The target is an SDR family NAD(P)-dependent oxidoreductase from Gryllotalpicola, or possibly one domain of it, and the binder is a 64-residue helical miniprotein.

Target: MRVALVTGVTSRLRPGFAQARELGKQGYHVIIGSSERGSAELLSAELRAEGLSATPMRLDLGDTAGYTEIAAEVHRRFGRLDALVIEDGRHVKALRAALSPLLDAVPVA

Starting binder: SMDAQIRQFVEVGIRIARFRRSKREIYDNLMGAFRAYAEEVAPPEKREEYLRQFEELLREELAA

The site is mostly helical. One stretch of the target presents T64, A65, T68, E69, A71, A72 and H75, while another runs from K93 through A94, A98, S100, P101 and L102 to D104, followed by a loop. The binder lays its first two helices across this alanine-rich surface.

Nothing here was measured: the structures are predictions, and every judgment about binding is drawn from them. Each variant is built on and compared with the best design so far, called the reference. Substitutions are always in the binder.

Does F9N+V41I hurt binding?

Result: Yes, predicted binding suffers badly, and the variant has no reliable placement on the target. In the reference, F9 on helix 1 rests against the target's T68 and A98, and V41 on helix 2 meets its T64. Trading an aromatic ring for a small polar amide probably costs nonpolar contact, though the bulkier isoleucine could also contribute.

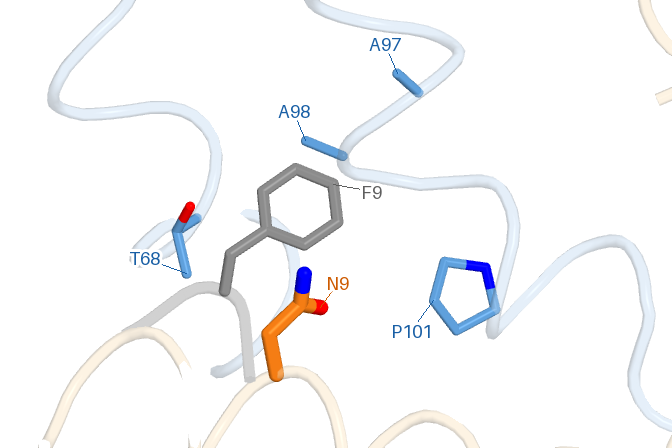
F9N near the target's T68, A97, A98 and P101, with the old side chain gray, the new one orange and target residues blue. Dashes in these pictures mark polar contacts in a single prediction; the text goes by what most predictions agree on, which may be fewer bonds.

Would Y37N be preferred over the reference?

Result: No, the reference is predicted to bind far better. Y37 on helix 2 hydrogen-bonds to the backbone of the target's T64 and lies against its A94. Asparagine can also form hydrogen bonds, but likely lacks the reach and surface to do both jobs, and no convincing complex emerges.

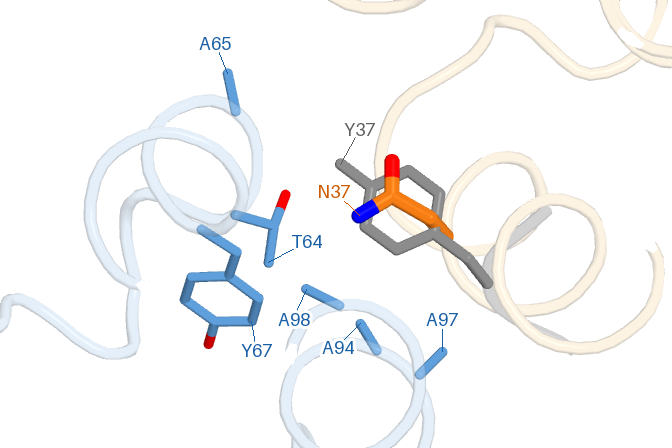
Y37N with the target's T64, A65, Y67, A94, A97 and A98.

How does N29H+Y50D fare against the reference?

Result: It fares better in the prediction and becomes the reference. N29 on helix 2 only grazes the target's D104, whereas H29 hydrogen-bonds to S100 and fits against S100, P101 and D104. The binder's neighboring L30 loosens its contact with P101. Position 50, on helix 3, has no lasting target contact before or after, so histidine's polar ring is the likelier source of the gain, although neither substitution is tried alone.

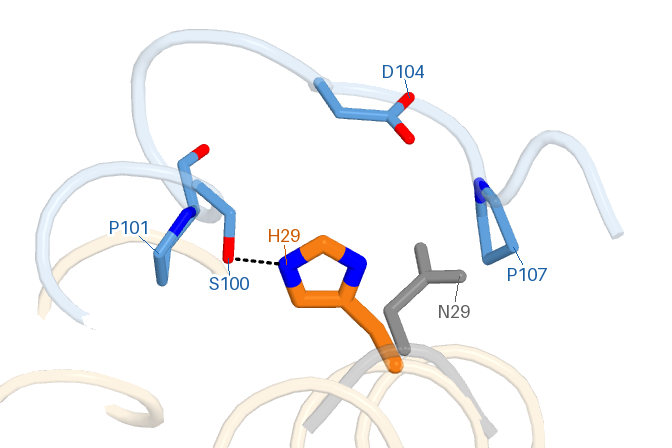
N29H beside the target's S100, P101, D104 and P107.

Does H29F+L57M hurt binding?

Result: Yes, predicted binding falls steeply, with no dependable pose. Phenylalanine keeps a ring at position 29 but cannot make histidine's hydrogen bond to the target's S100. That is a plausible cost, but L57M on helix 3, where the reference makes no steady contact, might also disturb the binder's fold.

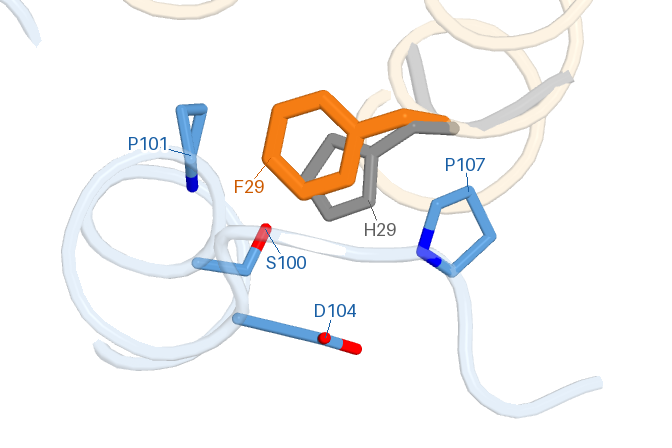
H29F laid onto the earlier design's pose, near the target's S100, P101, D104 and P107.

Would G13F+L30F be preferred over the reference?

Result: No, the reference binds much better in the model. G13 on helix 1 and L30 on helix 2 both just brush the target's P101. Putting large rings at both may overcrowd that space, which would explain why the variant cannot be placed with confidence.

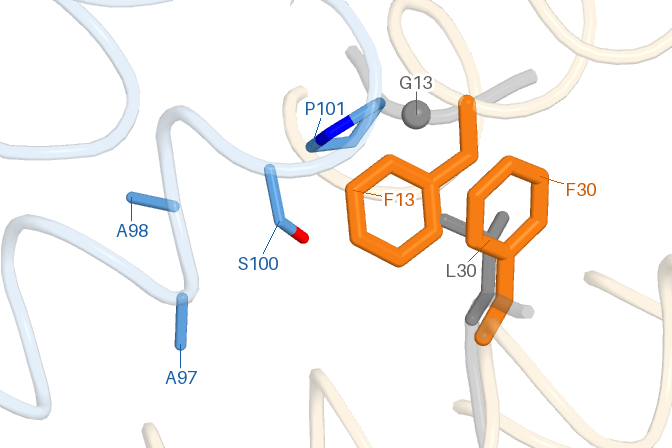
G13F and L30F with the target's A97, A98, S100 and P101.

How does K23P fare against the reference?

Result: It fares about equally in the prediction, so the reference stays. Neither lysine nor proline makes sustained contact with the target. Position 23 lies at the start of helix 2, where proline's rigid backbone is often tolerated.

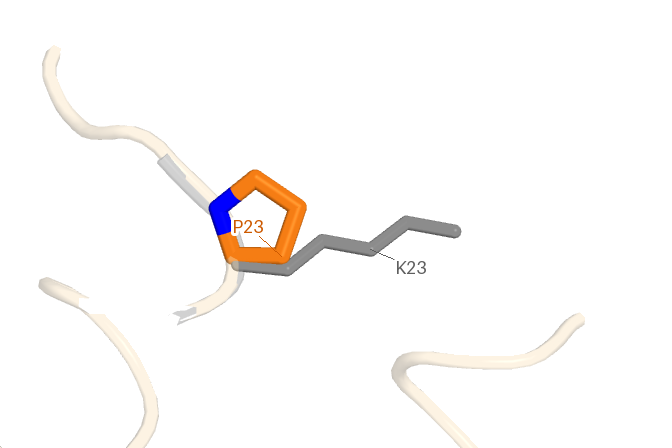
K23P, with no target residue close enough to be drawn.

Does R15K+R20W hurt binding?

Result: Yes, predicted binding is much worse. R15 on helix 1 skims the target's A72 and H75, and K15 settles against H75. In the binder's loop, R20 hydrogen-bonds to the backbone of the target's G79, while W20 gives that up and leans on A105. The binder's Q8 also picks up contact with the target's E69. The new packing may not repay the lost hydrogen bond, but either substitution could be responsible.

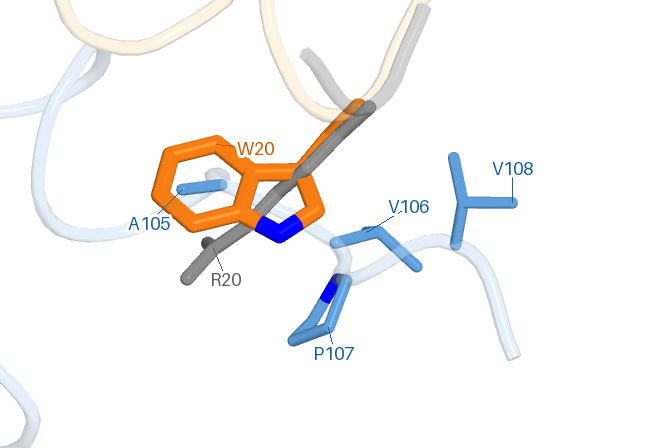
R20W near the target's A105, V106, P107 and V108, with the old binder laid onto the new pose.

Would R15M be preferred over the reference?

Result: No, the reference is expected to bind far better, and the variant finds no clear pose. Methionine keeps a long side chain but removes the charge. R15's faint contacts with the target's A72 and H75 do not explain so large a loss.

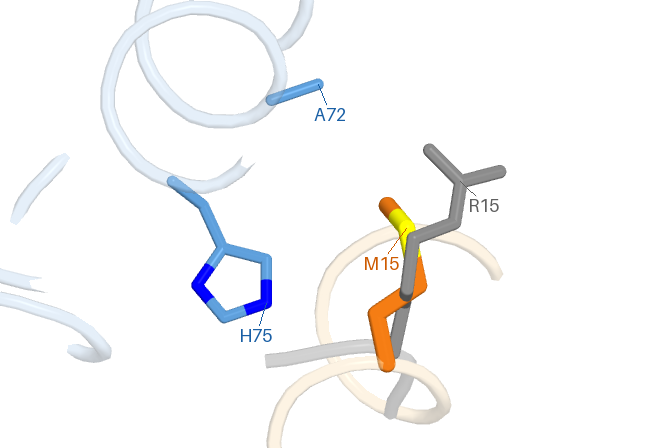
R15M laid onto the earlier design's pose, beside the target's A72 and H75.

How does A17N+H29Y fare against the reference?

Result: It fares far worse in the model. Y29 retains histidine's packing and hydrogen-bonds to the target's D104 and the backbone of S100. On helix 1, A17 has no regular target contact, while N17 lightly touches P101 and A105. The binder's Q8 gains contact with the target's E69, but R20 loses its bond to G79. These contacts offer no clear explanation. Asparagine may weaken the helix, or tyrosine may be too large.

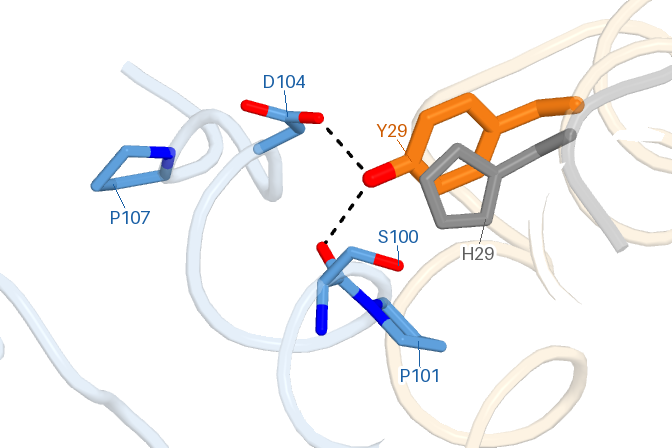
H29Y with the target's S100, P101, D104 and P107.

Does R21V hurt binding?

Result: Yes, predicted binding drops sharply. From the binder's loop, R21 hydrogen-bonds to the backbone of the target's D104 and lies along V106. Valine is short and has no side-chain donor, so it probably removes an anchor, and the variant's position becomes uncertain.

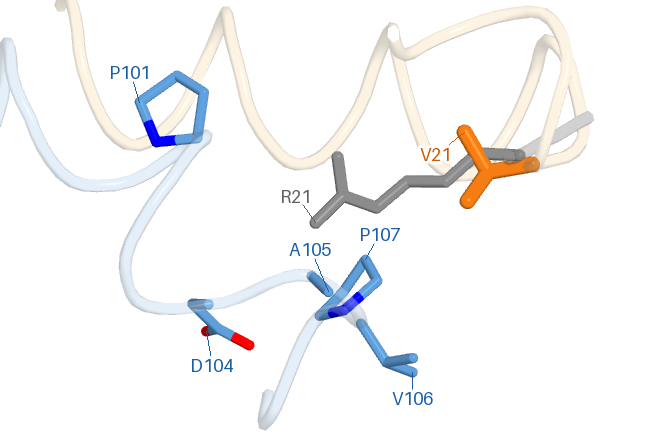
R21V laid onto the earlier design's pose, near the target's P101, D104, A105, V106 and P107.

Would R15Q be preferred over the reference?

Result: No, the prediction strongly favors the reference and yields no trustworthy pose for the variant. Polar glutamine fails to stand in for arginine, as methionine did. Charge may matter here, though the lysine variant kept it and also lost, alongside R20W. The light contacts with the target's A72 and H75 leave the reason open.

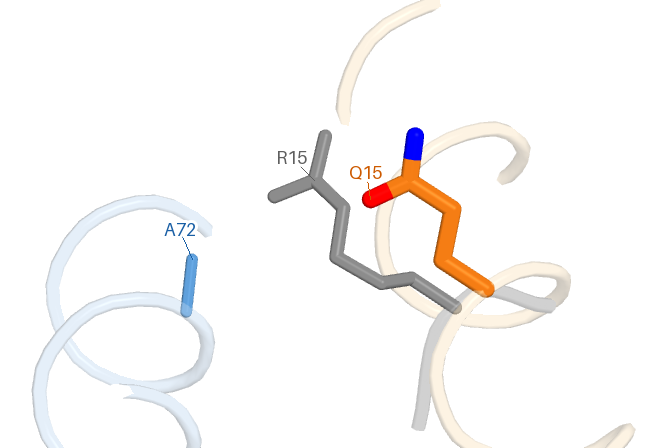
R15Q laid onto the earlier design's pose, beside the target's A72.

How does Q5L+F9V fare against the reference?

Result: Its predicted binding is far worse, with no settled pose. On helix 1, Q5 touches the target's A65, and F9 covers T68 and A98. Valine is nonpolar but much smaller than phenylalanine. Together with the F9N variant, this suggests position 9 needs bulk, although both variants carry a second substitution.

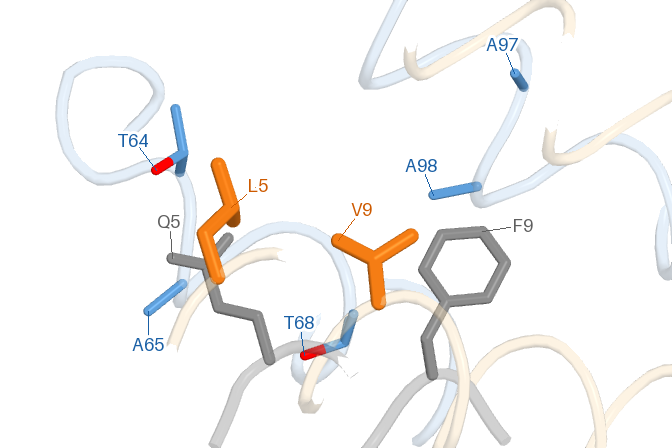
Q5L and F9V with the target's T64, A65, T68, A97 and A98.

Does Q8R hurt binding?

Result: No, it is predicted to help, and this variant becomes the reference. Q8 on helix 1 touches and hydrogen-bonds to the target's T68. R8 instead lies against E69 and forms a salt bridge with it. Pairing a long, positive side chain with this glutamate appears to be worth more than the neutral bond it replaces.

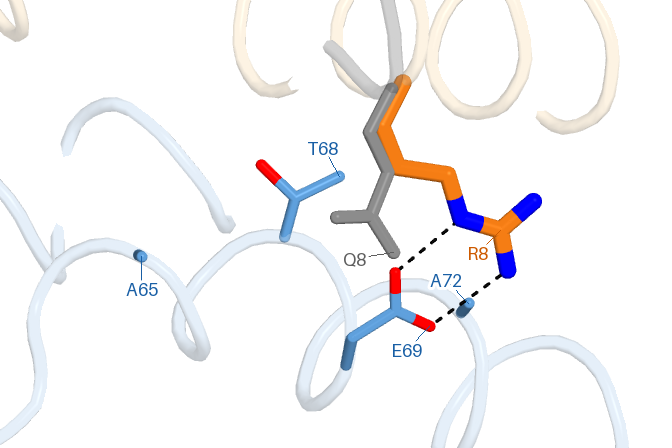
Q8R beside the target's A65, T68, E69 and A72.

Would K23P be preferred over this new reference?

Result: No, neither is predicted to bind appreciably better. With R8 in place, position 23 still makes no consistent target contact, and the proline is not kept.

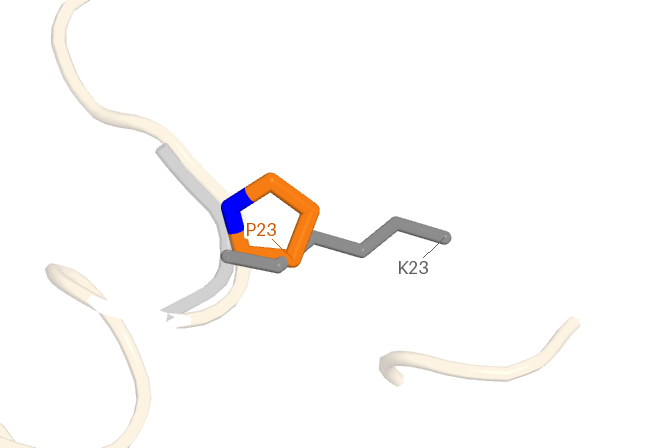
K23P, with no target residue near enough to show.

How does K23P+E49R fare against the reference?

Result: It fares about equally in the model, and the reference stands. E49R reverses a charge on helix 3, but neither position engages the target steadily before or after. Added positive charge seems to achieve little without a partner.

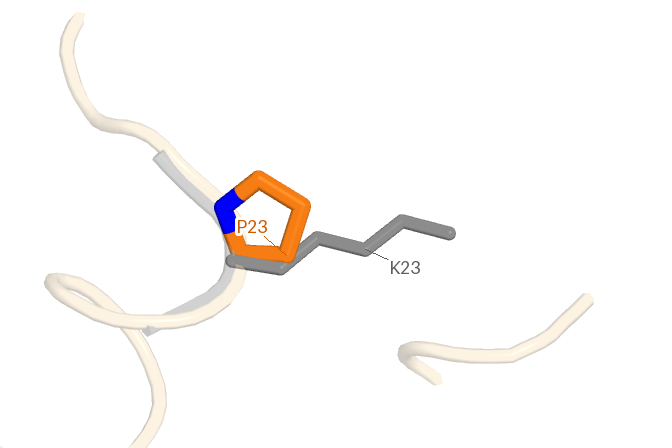
K23P in this variant, with no target residue within drawing range.

Does I16Q hurt binding?

Result: Yes, predicted binding is far worse. I16 on helix 1 nestles against the target's H75, P101 and L102. Q16 hydrogen-bonds to H75 and still meets L102, but loses P101. Elsewhere, the binder's Q5, F9 and V12 gain contact with the target's T68, P101 and L102 respectively, while H29 loses its bond to S100 and V41 leaves T64. A polar amide in this largely nonpolar patch seems to shift the whole fit.

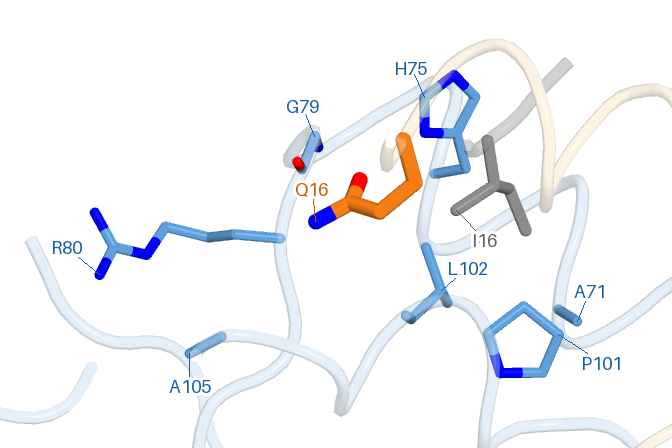
I16Q among the target's A71, H75, G79, R80, P101, L102 and A105.

The best design overall carries Q8R+N29H+Y50D. It is predicted to bind better than the starting design, with a confidently modelled interface.

Final binder: SMDAQIRRFVEVGIRIARFRRSKREIYDHLMGAFRAYAEEVAPPEKREEDLRQFEELLREELAA

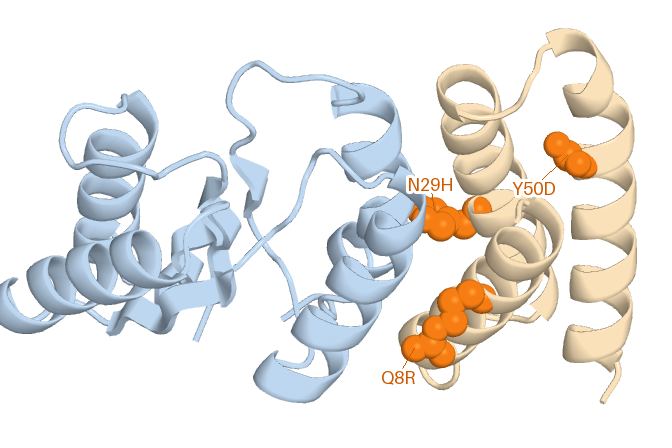
The final complex, with the target pale blue, the binder pale orange and side chains that differ from the start as orange spheres.

For this target, the predictions favor a nonpolar center with well-placed polar contacts around it. In the center, the binder's I16 meets the target's H75, P101 and L102, F9 covers A98, and V12 rests on A71 and A72, though position 12 is never varied. On helix 2, the long aromatic Y37 reaches both A94 and the backbone of T64, flanked by E40 and V41.

Around that center, the models favor arginine at binder position 8 for the target's E69, arginine at 21 for the backbone of D104, and probably histidine at 29 for S100. R15 is also worth keeping, despite its modest contact with H75.

The predictions argue against shortening the side chains at 21 and 37, and against making 16 polar. With less certainty, because the substitutions came in pairs, they also disfavor smaller residues at 9, larger rings at 29, tryptophan at 20, and added bulk at 13 and 30 together. The changes tried at 23 and 49, away from the interface, make little predicted difference.